# Mutating a minibinder against an anti-anti-sigma factor

The target is an anti-anti-sigma factor from Nocardioidaceae: MRTPAHVLLHDEAVVTLTEADVAEGTAELRWQLRDLVLSGVRRIVVDVAAIDRLPSTTLAALLSAHRACRARGGGVRIRNPNRATLDLLRHTGLHRVFAVEPAPAATDR

The starting minibinder is: SEAMRAALEALLEWADHPNSREHRRAFERAARRFRAAGGKIELPDLSDGPITDEQFDAILDQILSNLQ

In silico complex, binder last:
């Protein structure tokens, strides 16, 4: 039995990524996320606490899902990013696209 | 890089307004700047019509592959 780490709370789902999920390539992840959107989910929380370095292909899959959620008035949120993930989001400007939980420490002066 | 961030931003704005010629043109400008700055991206002929899911994914994958 697949153990998808997602919980439906009305129109929101939580997906927990593991290093194994990421290592298997993005095809399964893309199908999983698309299936959630087709089932009526508008907001997806992706928990990345277990991910040491988020691959660019995984980031692309999350943005594709974000676009699908945006079409329904929602979006994707990134939960528990480590420093490397936060740096990646800043370098791409995607820290302004994804909501992040917990909010990263601001360095605005 | 600044050019990469601008290209991603323009792509996402165009995706939110898929029938907007102005957003398409803004993306085309940002993509040309990205390429001029050394970014590796092959732009297909972006004829009339809204950006498709396949075009969005292909463009996105190309831009993000530059994060090496």
């Amino acid at each position: 039995m697949r153990t998808p780490a997602h919980v439906l709370l009305h129109d929101e789902a939580v997906v927990t990524l593991t290093e194994a999920d990421v290592a298997e390539g993005t095809a399964e992840l893309r199908w999983q996320l698309r299936d959630l959107v087709l089932s009526g989910v508008r907001r997806i929380v992706v928990d990345v606490a277990a991910i040491d370095r988020l691959p660019s292909t995984t980031l692309a899959a999350l943005l594709s899902a974000h676009r699908a959620c945006r079409a329904r008035g929602g979006g994707v949120r990134i939960r528990n990013p480590n420093r490397a993930t936060l740096d990646l989001l800043r370098h791409t400007g995607l820290h302004r696209v994804f909501a992040v939980e917990p909010a990263p420490a601001a360095t605005d002066r | 890089s600044e050019a990469m961030r601008a290209a991603l931003e323009a792509l996402l704005e165009w995706a939110d307004h898929p029938n907007s010629r102005e957003h398409r043109r803004a993306f085309e400008r940002a993509a040309r700047r990205f390429r001029a700055a050394g970014g590796k991206i092959e732009l297909p002929d972006l004829s009339d019509g809204p950006i498709t899911d396949e075009q969005f994914d292909a463009i996105l994958d190309q831009i993000l592959s530059n994060l090496q």

All structures here are computed, so every effect on binding is a prediction rather than a measurement.

## Phe56 to Leu

Can you tell whether changing the binder's Phe56 to Leu compromises binding? Yes, predicted binding is compromised, and the start remains the parent sequence. Both side chains rest against target Arg67 from helix 3, but that arginine trades its salt bridge with binder Asp53 for one with Asp16. Binder Leu60 also leaves target Ala60, so the cost may lie in these nearby shifts.

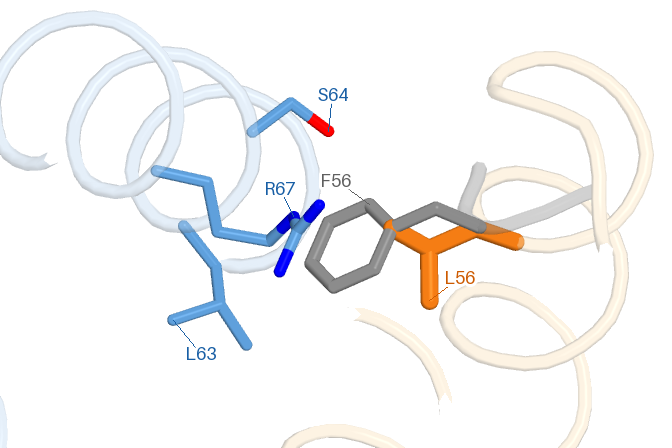
Phe56 to Leu near target Leu63, Ser64 and Arg67, with the old side chain gray, the new one orange and target residues blue. Here and below, any dashes link polar atoms that lie close in one sampled model; a bond that most other predictions lack is treated as absent in the text.

## Asp16 to Asn, Leu64 to Trp

Would ordering Asp16 to Asn with Leu64 to Trp give a better binder? No, a far worse one is predicted, with no reliable placement on the target. In the parent, Asp16 in helix 1 pairs with target Arg70, and Leu64 in helix 3 meets target Leu59 and Ala60. Lost charge or added bulk could be responsible.

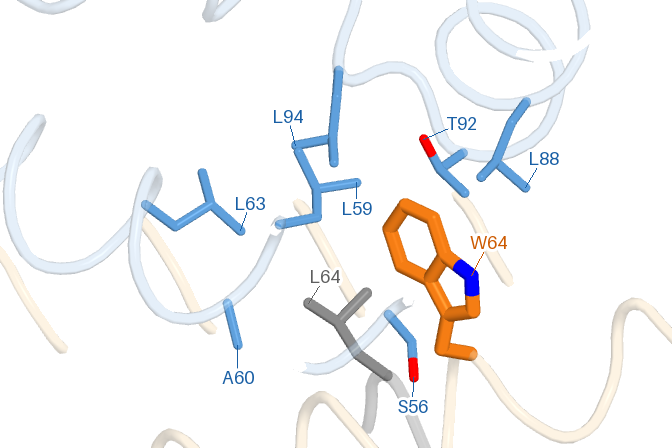
Leu64 to Trp, with target residues including Leu59, Ala60 and Leu63.

## Phe56 to His, Leu64 to Phe

Does Phe56 to His with Leu64 to Phe compromise recognition of the target? Yes, predicted recognition suffers badly, and the complex is too uncertain to read. Histidine brings polarity to the contact with target Arg67, while phenylalanine may crowd target Leu59 and Ala60.

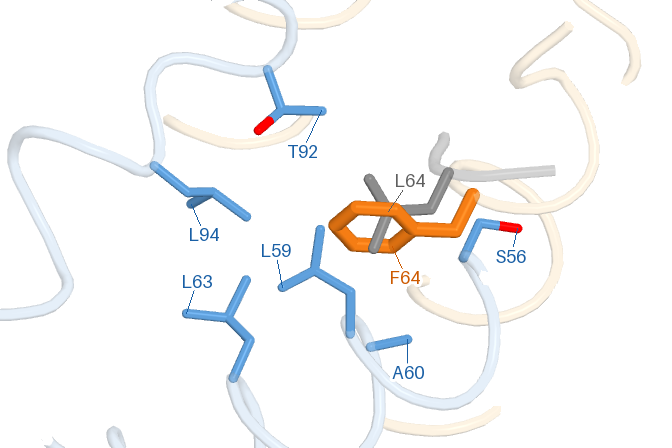
Leu64 to Phe near target Ser56, Leu59, Ala60 and Leu63.

## Leu8 to Phe, His17 to Asn, Gly49 to Glu, Thr52 to Ser

Is binding compromised by Leu8 to Phe, His17 to Asn, Gly49 to Glu and Thr52 to Ser? Yes, severely in the model, which finds no dependable arrangement. Leu8 in helix 1 lies against target Thr92 in the parent, while the others are loop residues with little or no target contact. Crowding at position 8 is plausible, though loop changes could also disturb the fold.

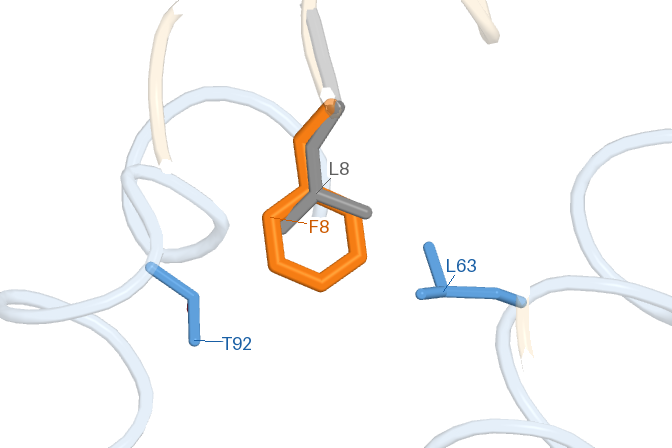
Leu8 to Phe beside target Leu63 and Thr92.

## Arg5 to Gln, Phe56 to Val

Would Arg5 to Gln with Phe56 to Val make a better binder? Yes, a better one is predicted, and it becomes the parent sequence. In helix 1, Gln5 keeps arginine's contacts with target His91, Thr92 and Gly93, including the hydrogen bond to the His91 backbone. It adds hydrogen bonds to the target's Arg90 backbone and to Arg96. A neutral amide may suit this positively charged neighborhood better.

Val56 still meets target Arg67, which gains a salt bridge with binder Asp57. Either mutation, or both, could supply the benefit.

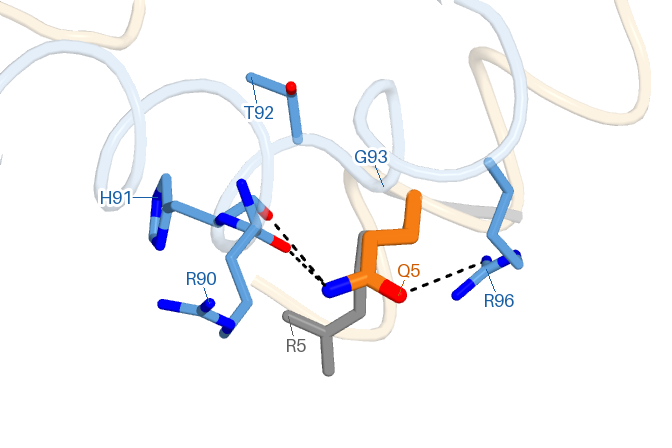
Arg5 to Gln beside target Arg90, His91, Thr92, Gly93 and Arg96.

## Glu9 to Asp, Leu12 to Asp

Does Glu9 to Asp with Leu12 to Asp compromise recognition? Yes, predicted recognition declines, so the parent stays. Both sit in helix 1, where position 9 only grazes target Arg96 before and after. Asp12 replaces leucine's nonpolar contact with target Arg67 with a salt bridge, but binder Asp53 and Asp57 lose theirs. The new charge seems to compete with existing partners.

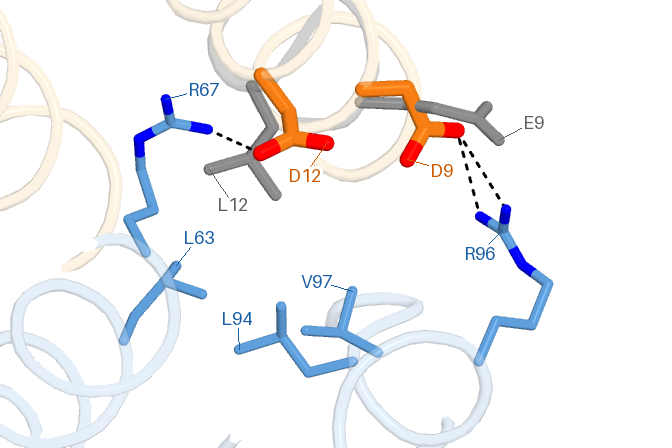
Leu12 to Asp and Glu9 to Asp near target Leu63, Arg67, Arg96 and Val97.

## Met4 to His, Gln5 to Asp, Glu9 to Lys, Leu67 to Tyr

Can you tell whether Met4 to His, Gln5 to Asp, Glu9 to Lys and Leu67 to Tyr compromise binding? Yes, predicted binding falls sharply, leaving no trustworthy complex. The parent's Met4 and Leu67 both touch target Thr92, and Leu67, in helix 3, also reaches target Ser56 and Leu88. Polar rings may fit poorly there, Asp5 may be too short for glutamine's hydrogen bonds, and Lys9 could repel target Arg96.

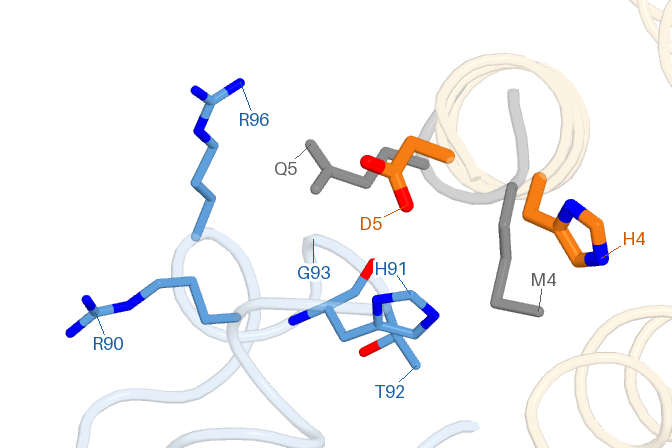
Gln5 to Asp and Met4 to His near target Arg90, His91, Thr92 and Arg96.

## Ile41 to Val

Would ordering Ile41 to Val give a better binder? No, an equivalent one is predicted, and the parent is kept. This loop position has no lasting target contact with either side chain.

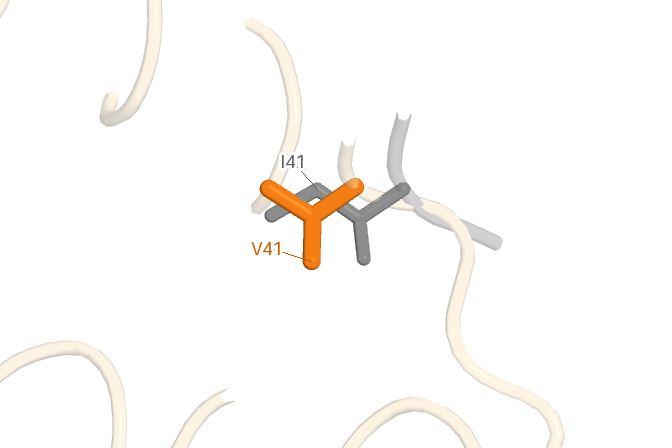
Ile41 to Val, with no target residue close enough to draw.

## Ser1 to Asn, Gln5 to Leu, Leu64 to Asp, Leu67 to Gln

Do Ser1 to Asn, Gln5 to Leu, Leu64 to Asp and Leu67 to Gln compromise recognition? Yes, the prediction is far worse and the binder's position uncertain. Ser1 touches target His91 in the parent. Leucine at position 5 cannot make side-chain hydrogen bonds, and the helix 3 mutations put polar groups where the parent meets target Leu59 and Leu88.

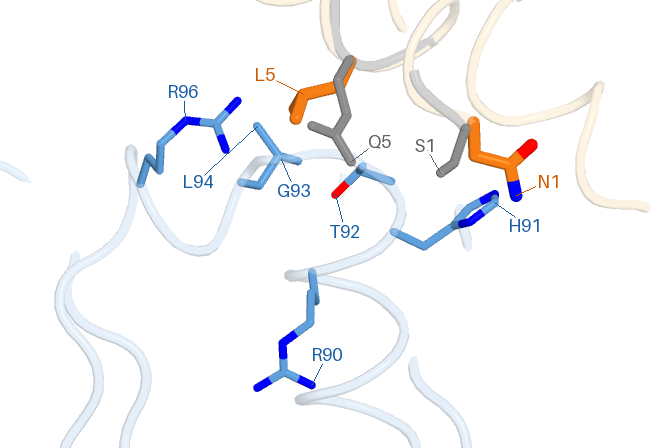
Gln5 to Leu and Ser1 to Asn, laid onto the parent's pose near target Arg90, His91 and Arg96.

## Asp61 to Glu

Is binding compromised by Asp61 to Glu? No, predicted binding is intact but no better, so Asp61 stays. Both acids reach from helix 3 to form a salt bridge with target Arg30, suggesting that this pairing tolerates extra length.

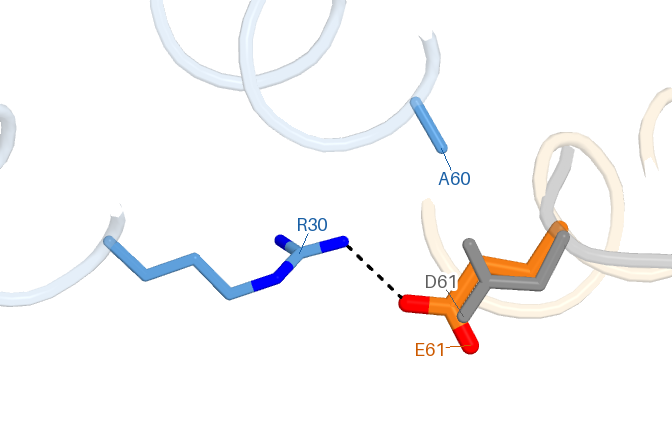
Asp61 to Glu beside target Arg30 and Ala60.

## Ser65 to Ala, Leu67 to Gln

Would Ser65 to Ala with Leu67 to Gln make a better binder? No, a worse one is predicted. Position 65 in helix 3 just brushes target Ser56 either way. Gln67 keeps leucine's contact with target Leu88 but loses Ser56 and Thr92, making it the likelier cause, even though binder Leu64 now reaches Thr92.

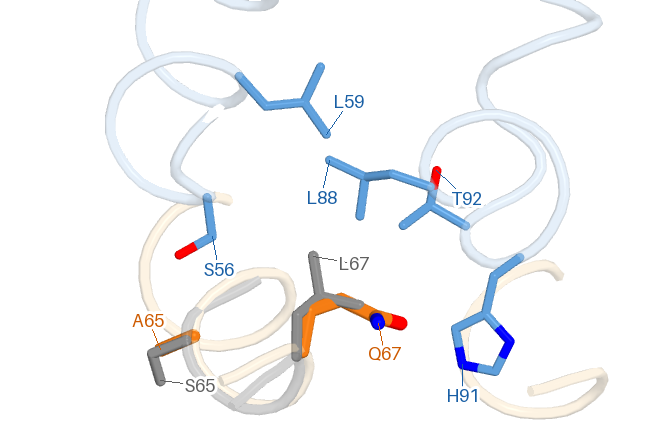
Leu67 to Gln and Ser65 to Ala near target Ser56, Leu88 and Thr92.

## Ser1 to Ala, Leu12 to Met, Leu64 to Gly, Leu67 to Asn

Do Ser1 to Ala, Leu12 to Met, Leu64 to Gly and Leu67 to Asn compromise recognition? Yes, predicted recognition is far poorer, with no settled placement. Ala1 and Met12 are fairly conservative. Gly64 and Asn67 remove the leucines covering target Leu59 and Leu88, and glycine may also loosen helix 3.

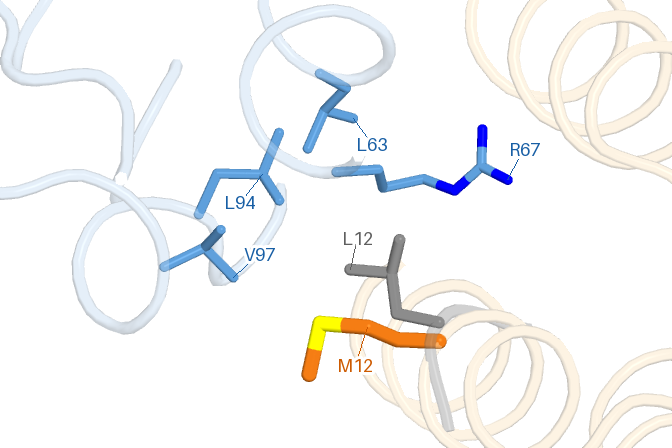
Leu12 to Met, laid onto the parent's pose near target Leu63, Arg67, Leu94 and Val97.

## Ser1 to Arg, Glu9 to Ile, Val56 to Gln, Leu67 to Glu

Can you tell whether Ser1 to Arg, Glu9 to Ile, Val56 to Gln and Leu67 to Glu compromise binding? Yes, heavily, by a prediction that yields no reliable complex. Glu67 would put charge against target Leu88, Ile9 removes an acid near target Arg96, and the other mutations alter contacts with target His91 and Arg67. Their effects cannot be separated.

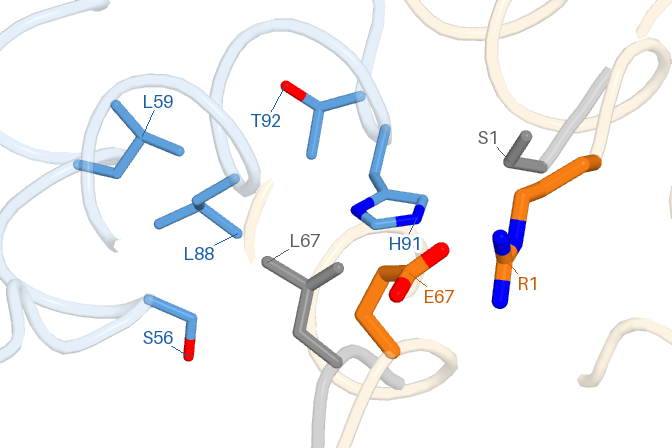
Leu67 to Glu and Ser1 to Arg near target Leu88, His91 and Thr92.

## Leu8 to Ala, Asp53 to Arg

Would ordering Leu8 to Ala with Asp53 to Arg give a better binder? No, a far worse one is expected, and its docking is unresolved. Alanine may leave a gap beside target Thr92, while Arg53 in helix 3 would turn the salt bridge with target Arg67 into repulsion.

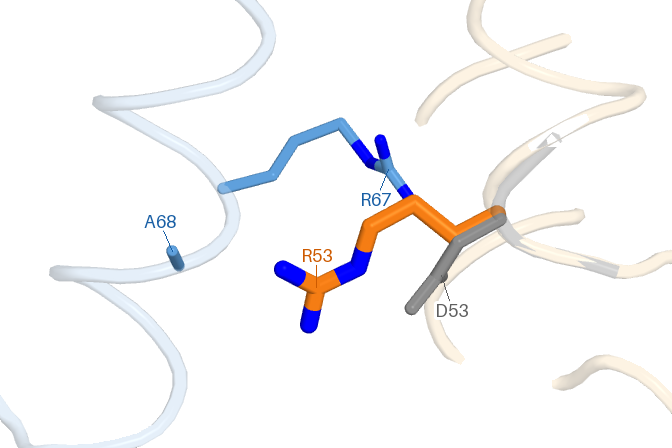
Asp53 to Arg, laid onto the parent's pose beside target Arg67 and Ala68.

## Ala15 to Phe, Asp16 to Glu, Leu64 to Phe, Leu67 to Trp

Do Ala15 to Phe, Asp16 to Glu, Leu64 to Phe and Leu67 to Trp compromise recognition? Yes, predicted recognition is far worse. Phe15 in helix 1 leans on target Arg67, and Glu16 keeps the salt bridge with target Arg70. Phe64 spreads across target Ser56, Leu59, Leu63 and Leu94, while Trp67 shifts from Leu88 toward His91.

Meanwhile, binder Leu12 and Asp57 lose target Arg67, and Gln5 no longer nestles against target His91. The rings may make their new contacts at the expense of the overall fit.

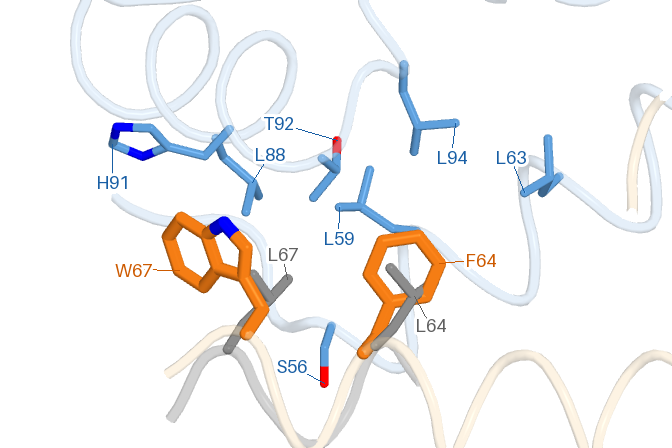
Leu64 to Phe and Leu67 to Trp near target Leu59, Leu63, His91 and Thr92.

## Leu60 to Ala

Is binding compromised by Leu60 to Ala? No, predicted binding strengthens, and this becomes the parent sequence. Leucine presses on target Leu63 from helix 3, whereas alanine only skims it. Binder Leu64 now reaches target Thr92, suggesting that the smaller side chain lets the helix settle more favorably.

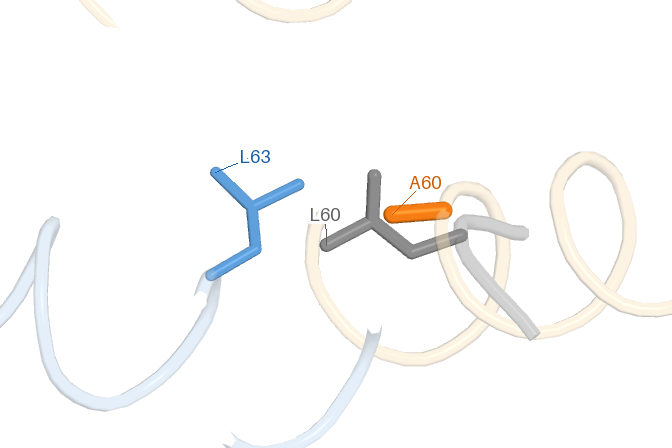
Leu60 to Ala beside target Leu63.

## Met4 to Leu, Ala15 to Gly, Asp48 to Gly, Gln68 to Asp

Would Met4 to Leu, Ala15 to Gly, Asp48 to Gly and Gln68 to Asp make a better binder? Yes, a better one is predicted, and all are carried forward. Leu4 keeps the contact with target Thr92, position 15 still only grazes target Arg67, and loop position 48 stays clear of the target. Terminal Asp68 forms a hydrogen bond to target Ser56, where glutamine had no steady contact, and binder Leu8 shifts from target Thr92 to Leu94. No single mutation can be credited.

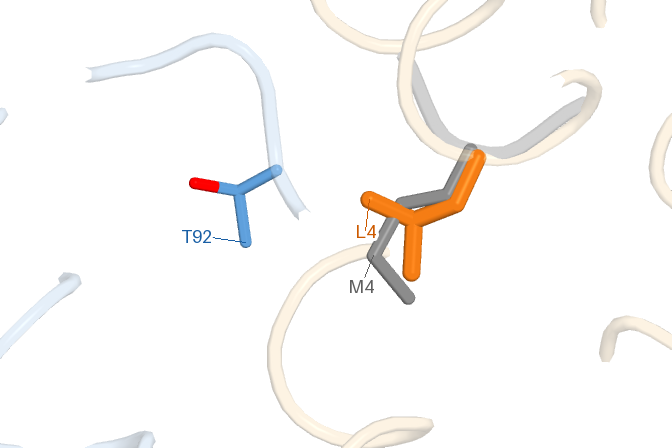
Met4 to Leu beside target Thr92.

## What this target wants from a binder

The best design, predicted to bind far better than the start, is: SEALQAALEALLEWGDHPNSREHRRAFERAARRFRAAGGKIELPDLSGGPITDEQVDAIADQILSNLD

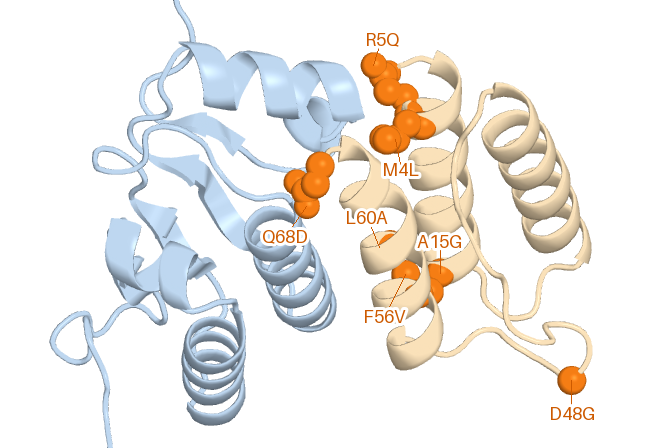
The final complex, with the target pale blue, the binder pale orange and side chains that differ from the start as orange spheres.

The predictions favor leucines at binder positions 4, 8, 12, 64 and 67, covering target Leu59, Ala60, Leu63, Thr92 and Leu94. Position 60 does better with alanine. At position 56, against target Arg67, valine accompanies a gain, while leucine fares worse than phenylalanine.

Around this core, the favored design has Gln5 bonding to the backbone of target Arg90 and His91, Ser1 bonding to target His91, and Asp68 to target Ser56. Acids meet the target's arginines: Glu9 pairs with Arg96, Asp53 and Asp57 with Arg67, and Asp or Glu at position 61 with Arg30.

The predictions argue against aromatic, polar or very small replacements for Leu64, aromatic or polar ones for Leu67, an acid at position 12, and positive charge facing the target's arginines. These warnings come from combined mutations, so they are less certain for any one position.